The problem at this site is how to cover exposed nonpolar side chains when acidic ones sit right beside them. Burying the nonpolar groups is generally favorable, but a carboxylate that loses its water needs a hydrogen bond partner in return. The target is a cysteine peptidase family C39 domain-containing protein from Pseudomonadota, and the binder is a nanobody modelled against its helices and adjoining loops.

Target sequence: MRRVVQQDRTGCGLACIAILAGTEYSNVKDVALGLFNLESNDEFYTSASELQKLGQEFNLNVGGKRRVFKGFNALPDLAILAINYREKEDTWHWVVYCRDGGNEFVLDPKKAVKTDRRTDFGRLAKSTRWFMAVKRT

Starting nanobody: QWQLVESGGGLVQAGGSLRLSCTASGFTISNTLMGWYRQTAGNEREWVAFILRLGKILYADSVKGRFTISRDNAKNTVYLQMNSLKPEDTAVYYCAAFDASSPPGFHWGQGTPVTVSS

A model of the two together, with the target as the first chain:
């Protein structure tokens, strides 16, 4: 599973779907523009419901509800995490969590992140607010 | 293996019509994300129309009302009916299919060129 960098400032949710689907950001964005009736210069913040709808088209089952984050040991092997919640704006950042055998990592689509795989779990734990479970269909 | 073969492109005057065909082999198109993209020289491919995996049909704003995507599952073929063609519709048109297997990704046909003269 390979990191995909978001190509829009608000495109972290689209990039998370691209990571999980193993495809390019632009392919997911093309589907999202049509599916959500968006224009190329719109904001691309995605709700949990929009992640579910978009994921279905890429053979992904994204769980229907925000689930309370209770530490990495309690996560399923594949999840989308909501991190860095800003209460005033009611905004957050989506990232992909993966546990594969003994390997745990986060794929963060934010352009400013300089590593392909985040393993700073202390920091990630403090910033994670909720998650969405993911299964491939 | 998955193959997509486009046909039906050509030269047409503005205001005219063309019907593109994309025949798939190696998989069935039912329950597969299928679409049409187009590309002009020096630019990236842009999407034109999708039939989504769950059956919803989507069009890019630039072609809404003029183009119609459809499929014939018995012939394993996707169509793009292009009406009221404009010179800006001139491009190579590509059929695309999303393969969810390992590795996942889009498959592309070779493309069929369309030229719309003024």
């Amino acid at each position: 599973m390979r990191r995909v960098v978001q190509q829009d400032r608000t495109g972290c949710g689209l990039a998370c779907i691209a990571i999980l689907a193993g495809t390019e950001y632009s392919n997911v964005k093309d589907v999202a523009l049509g599916l959500f009736n968006l224009e190329s210069n719109d904001e691309f913040y995605t709700s949990a419901s929009e992640l579910q709808k978009l994921g279905q088209e890429f053979n992904l089952n994204v769980g229907g509800k925000r689930r309370v984050f209770k530490g990495f040991n309690a996560l399923p092997d594949l999840a989308i995490l909501a991190i860095n919640y800003r209460e005033k704006e009611d905004t957050w950042h989506w990232v992909v969590y993966c546990r594969d055998g003994g390997n745990e990592f986060v794929l963060d689509p934010k352009k400013a992140v300089k590593t392909d795989r985040r393993t700073d779990f202390g920091r990630l734990a403090k910033s994670t607010r909720w998650f969405m479970a993911v299964k491939r269909t | 293996q998955w193959q997509l073969v486009e046909s039906g492109g050509g030269l047409v005057q503005a205001g005219g019509s063309l019907r593109l065909s994309c025949t798939a082999s190696g998989f069935t198109i039912s329950n597969t994300l299928m679409g049409w993209y187009r590309q002009t020289a020096g630019n990236e491919r842009e999407w034109v129309a999708f039939i989504l995996r769950l059956g919803k049909i989507l069009y890019a704003d630039s072609v809404k009302g003029r183009f119609t995507i459809s499929r014939d599952n018995a012939k394993n073929t996707v169509y793009l009916q292009m009406n009221s063609l404009k010179p800006e519709d001139t491009a190579v048109y590509y059929c695309a299919a999303f393969d969810a297997s390992s590795p996942p990704g889009f498959h592309w046909g070779q493309g069929t060129p369309v030229t719309v003269s003024s």

The structures and every shift in binding described here come from computation, and none has been checked by measurement. Numbering is sequential along each chain and follows no antibody scheme. Each mutant is built from the best design so far and compared with it.

## Arginine at 106

The first change is phenylalanine 106 to arginine, in CDR3, where the ring rests against the target's Asn27 and Phe58. Predicted affinity is much lower, so Phe106 stays. The mutant cannot be placed reliably on the target, which leaves its contacts unknown. A plausible cost is that a charged, strongly hydrated group replaces a ring that shields part of the target's surface.

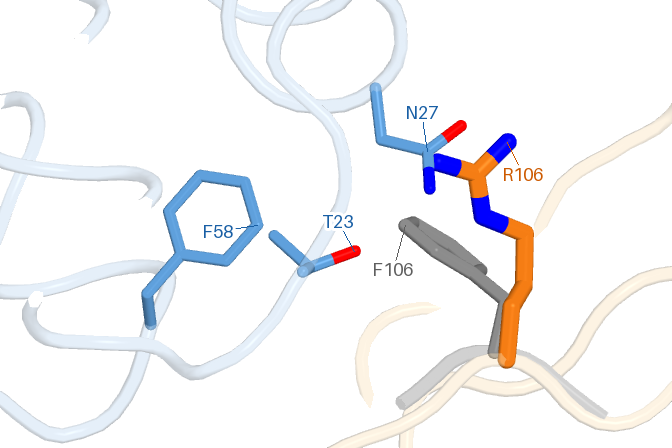
Phenylalanine 106 (gray) to arginine (orange), with the mutant overlaid on the earlier pose and the target's Thr23, Asn27 and Phe58 in blue. Each close-up shows one of several predicted models, with close polar atoms joined by dashes; a bond that most other predictions lack is treated as absent in the text.

## Lysine at 53, histidine at 58

This mutant combines arginine 53 to lysine with leucine 58 to histidine, both in CDR2. Arg53 hydrogen bonds to the backbone of the target's Gln56 and lies against Glu57, which its own backbone also bonds to. Leu58 covers the target's Gly34 and Leu35.

The pair is predicted to impair binding severely, and no dependable complex emerges. Lysine keeps the charge but lacks arginine's hydrogen bonding geometry, while histidine brings a polar ring to a nonpolar spot. Either could be responsible.

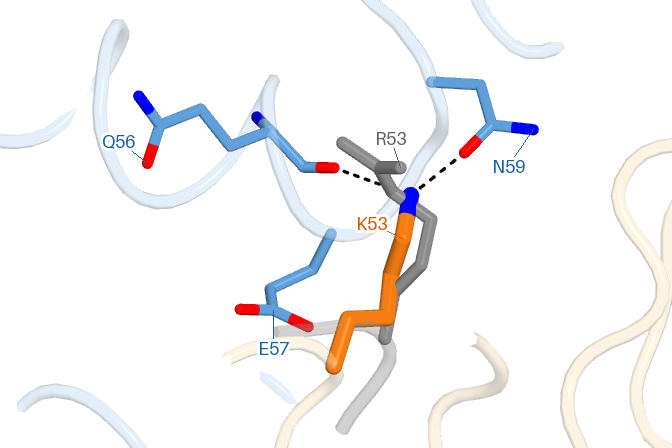
Arginine 53 to lysine, beside the target's Gln56, Glu57 and Asn59.

## Tyrosine at 52

Leucine 52 to tyrosine alters a CDR2 side chain that leans on the target's Glu57. This is expected to be a far weaker binder. Its placement is uncertain, but the longer, rigid ring may not fit the space that leucine occupies.

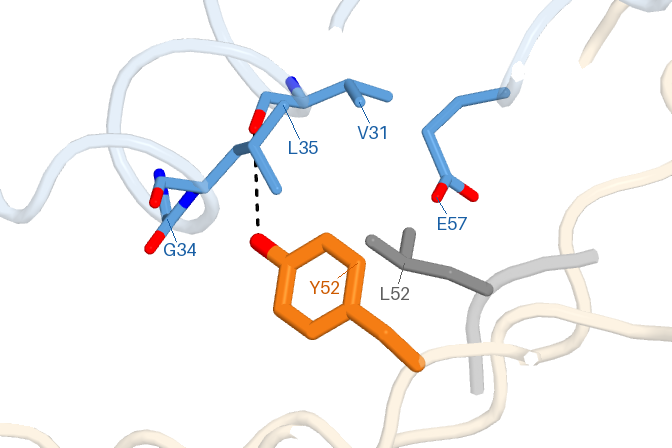
Leucine 52 to tyrosine, with the target's Val31, Gly34, Leu35 and Glu57.

## Serine at 100

In CDR3, alanine 100 to serine adds a hydroxyl to a methyl group that touches the target's Asn59. Predicted affinity drops sharply. There is no trustworthy structure to inspect, and the original contact does not explain so large an effect. Burying an unpaired hydroxyl is one possibility.

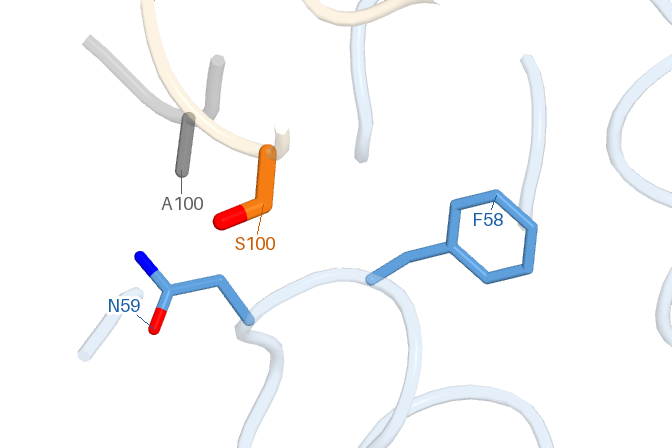
Alanine 100 to serine, near the target's Phe58 and Asn59.

## Tryptophan at 56, tyrosine at 58

Here CDR2 takes lysine 56 to tryptophan and leucine 58 to tyrosine. Lys56 only grazes the target's Leu35, whereas Leu58 sits on both Gly34 and Leu35. The mutant is expected to be a weaker binder, and its pose is unresolved. The large rings may crowd this end of the target helix, though their effects cannot be separated.

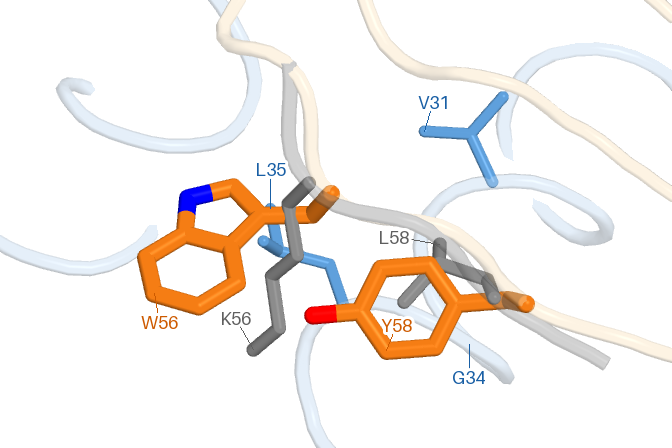
Lysine 56 to tryptophan and leucine 58 to tyrosine, with the target's Val31, Gly34 and Leu35.

## Asparagine at 58

Leucine 58 to asparagine changes the residue over the target's Gly34 and Leu35 on its own. It is predicted to impair binding greatly, with no reliable contacts to read. Because the two side chains are similar in shape, the likelier cause is chemical: an amide may be costly to bury here and offers no methyl group for packing.

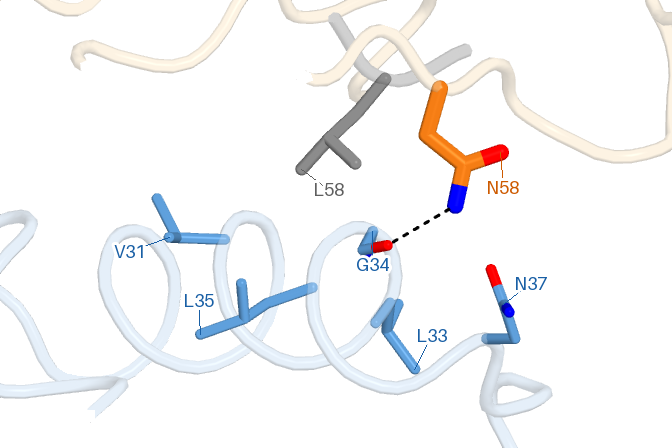
Leucine 58 to asparagine, alongside the target's Val31, Leu33, Gly34, Leu35 and Asn37.

## Tryptophan at 50, threonine at 105

Phenylalanine 50 to tryptophan in CDR2 comes with glycine 105 to threonine in CDR3. Phe50 lies across the target's Asp30 and Val31, and Gly105 just brushes Gly22. Predicted affinity is far lower, and the model gives no convincing arrangement. The indole could be too large, or threonine could restrict a loop shape that glycine allows.

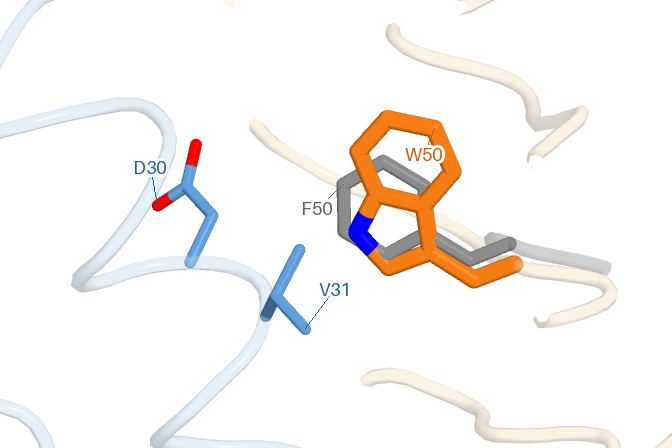
Phenylalanine 50 to tryptophan, next to the target's Asp30 and Val31.

## Lysine at 33

The change in CDR1 is leucine 33 to lysine, at a residue in contact with the target's Glu57 and Phe58. The result is expected to be a much weaker binder, with no settled pose. A salt bridge to Glu57 looks possible on paper, but losing nonpolar cover over Phe58 and partly burying a charge probably cost more.

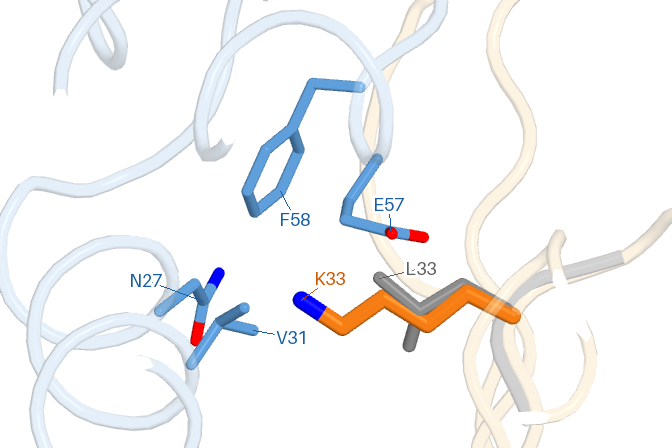
Leucine 33 to lysine, overlaid on the earlier pose with the target's Asn27, Val31, Glu57 and Phe58.

## Threonine at 53, tyrosine at 54

This mutant carries arginine 53 to threonine and leucine 54 to tyrosine. Both CDR2 residues touch the target's Glu57 and hydrogen bond to it through their backbones. Arg53 also bonds to the backbone of Gln56, a target residue that Leu54 rests against.

Together the changes are predicted to impair binding heavily. The new contacts cannot be assigned, but threonine probably lacks arginine's reach, and either change might distort the turn around Glu57.

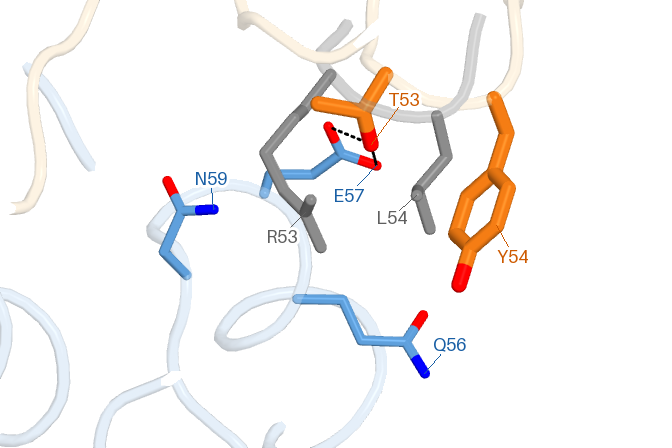
Arginine 53 to threonine and leucine 54 to tyrosine, with the target's Gln56, Glu57 and Asn59.

## Threonine at 104

Proline 104 to threonine replaces a CDR3 residue that sits against Ala21 and Gly22 of the target. Predicted affinity is much higher, and this becomes the best design so far.

Thr104 makes a backbone hydrogen bond to the target's Thr23. Elsewhere, the nanobody's Tyr37 settles against Asp30 and its Arg53 gains a hydrogen bond to Asn59. Proline has no backbone NH and limits backbone angles, so removing it may let the loop seat better. The gain may therefore owe more to the backbone than to threonine's side chain.

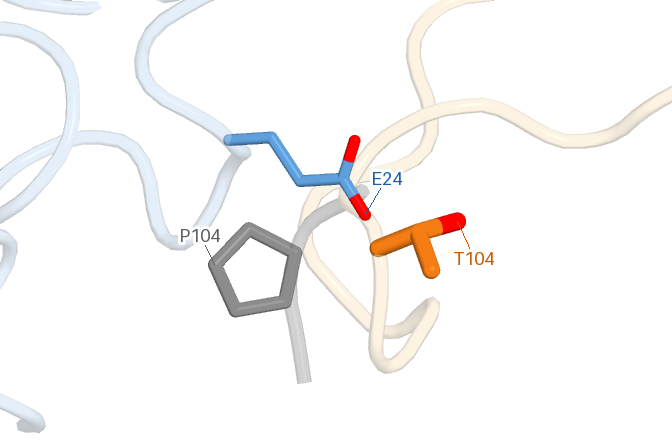
Proline 104 to threonine, with the earlier binder overlaid on the new pose near the target's Glu24.

## Glutamine at 106

With Thr104 carried forward, the change is phenylalanine 106 to glutamine. In this background the ring lies against the target's Asn27. The mutant is expected to be a far weaker binder.

Gln106 does hydrogen bond to Asn27, but the nanobody's Tyr37 loses its packing against Asp30. A new hydrogen bond often just replaces one to water, and here it seems a poor trade for a broad ring. That reading also fits arginine at this position.

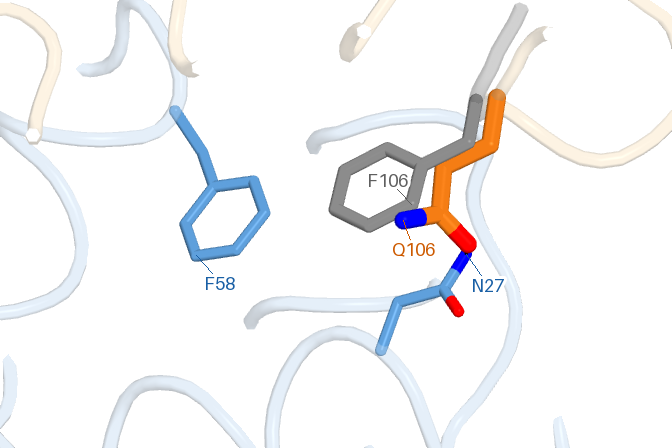
Phenylalanine 106 to glutamine, beside the target's Asn27 and Phe58.

## Leucine at 50

Phenylalanine 50 to leucine puts a smaller nonpolar side chain where the ring meets the target's Asp30 and Val31. Predicted affinity is lower, so Phe50 is kept.

Leu50 scarcely reaches Val31. The nanobody's Leu52 picks up contact with that valine, but Tyr37 no longer presses against Asp30. Leucine appears to underfill the space, which suggests that being nonpolar is not enough here.

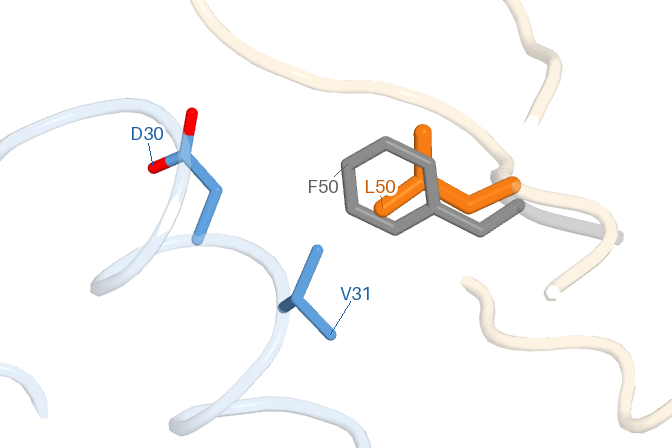
Phenylalanine 50 to leucine, with the target's Asp30 and Val31.

## Threonine at 58, tyrosine at 98

Leucine 58 to threonine is paired with phenylalanine 98 to tyrosine. Leu58 covers the target's Gly34 and Leu35, while Phe98 in CDR3 contacts its Ala21, Thr23 and Phe58. The combination is predicted to improve binding, and both changes are carried forward.

Tyr98 stays against Ala21 and Phe58 and adds a hydrogen bond to the Ala21 backbone, though the Thr23 contact goes. Thr58 retains only Gly34, but the nanobody's Leu52 now reaches Val31 and Leu35, and Lys56 bonds to the Leu35 backbone. The nanobody's Trp47 gives up Gly34, and Arg53 loses its bond to Asn59.

Tyrosine may help by adding a polar anchor while keeping the ring, and compact threonine may let CDR2 move closer. Neither change is tested alone, so neither can take the credit.

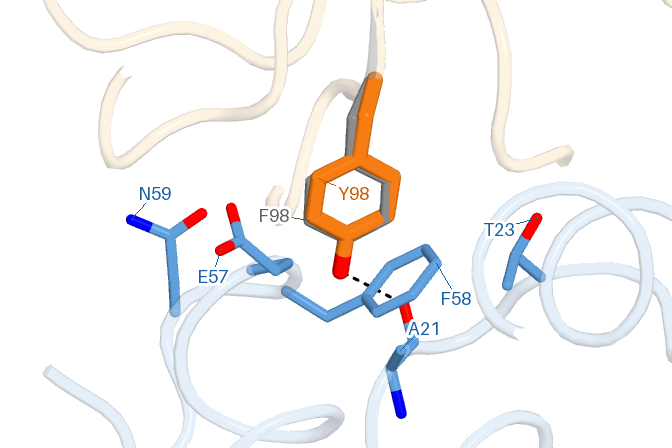
Phenylalanine 98 to tyrosine, among the target's Ala21, Thr23, Glu57, Phe58 and Asn59.

## Threonine at 102

Serine 102 to threonine adds a methyl group to a CDR3 residue that only skims the target's Gly22. Predicted affinity is essentially unchanged, and Ser102 stays. Thr102 is just as peripheral, which probably explains the tolerance. A hydrogen bond appears between the backbones of the nanobody's Thr104 and the target's Glu24, without evident benefit.

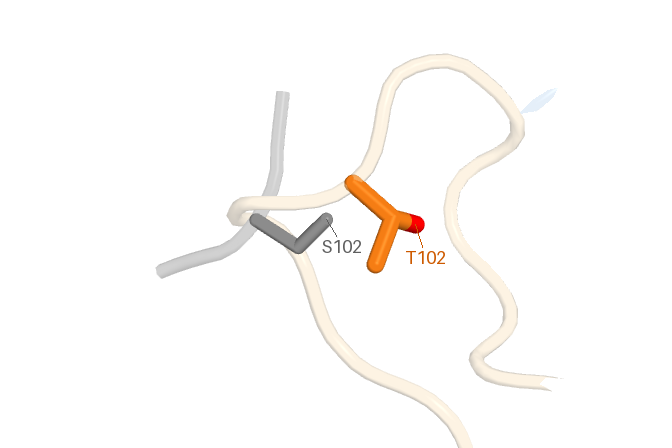
Serine 102 to threonine, with no target residue near enough to show.

## Tyrosine at 33, phenylalanine at 52

This mutant joins leucine 33 to tyrosine with leucine 52 to phenylalanine. In the best design so far, Leu33 touches the target's Phe58, and Leu52 fits among its Val31, Leu35 and Glu57. The pair is predicted to impair binding severely, and no credible pose is found. Crowding is a reasonable guess, consistent with tyrosine at 52, but the share due to position 33 is unknown.

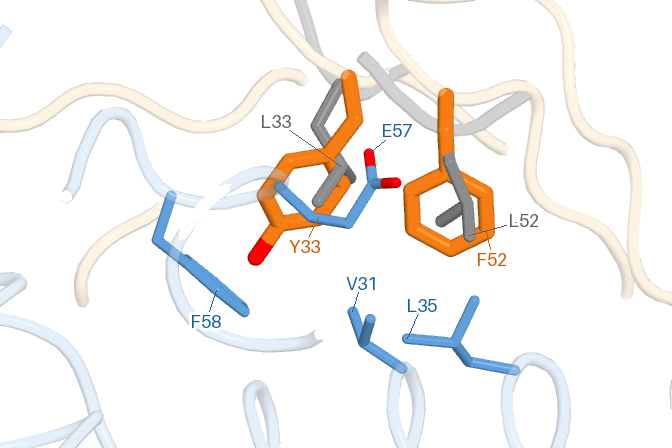
Leucine 33 to tyrosine and leucine 52 to phenylalanine, overlaid on the earlier pose with the target's Val31, Leu35, Glu57 and Phe58.

## What the predictions favor

The best design overall carries proline 104 to threonine, leucine 58 to threonine and phenylalanine 98 to tyrosine. It is expected to be a much stronger binder than the start, and its interface is modelled with confidence.

Final nanobody: QWQLVESGGGLVQAGGSLRLSCTASGFTISNTLMGWYRQTAGNEREWVAFILRLGKITYADSVKGRFTISRDNAKNTVYLQMNSLKPEDTAVYYCAAYDASSPTGFHWGQGTPVTVSS

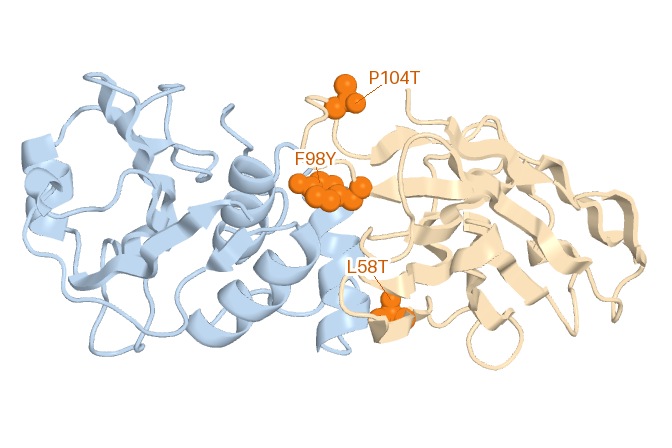
The final complex, with the target in pale blue, the nanobody in pale orange and the changed side chains as orange spheres.

The predictions favor closely fitted nonpolar side chains: leucines at nanobody positions 33 and 52, and aromatic rings at 50, 98 and 106. Together these cover the target's Ala21, Asn27, Val31, Leu35 and Phe58. The target's acids have neutral partners, with framework Tyr37 bonding to Asp30 beside Trp47, and the backbones of Arg53 and Leu54 bonding to Glu57. The nanobody's Asp61 remains near the target's Glu39, a possible repulsion that no mutant tests.

Threonine is favored over proline at 104, although its bond to Thr23 is not among the final design's contacts. Threonine at 58 is supported only together with Tyr98. The predictions argue against lysine at 33, leucine at 50, aromatic bulk at 52, asparagine at 58, serine at 100, and flexible polar side chains at 106. On this surface, they favor adding hydrogen bonds while the aromatic packing stays in place.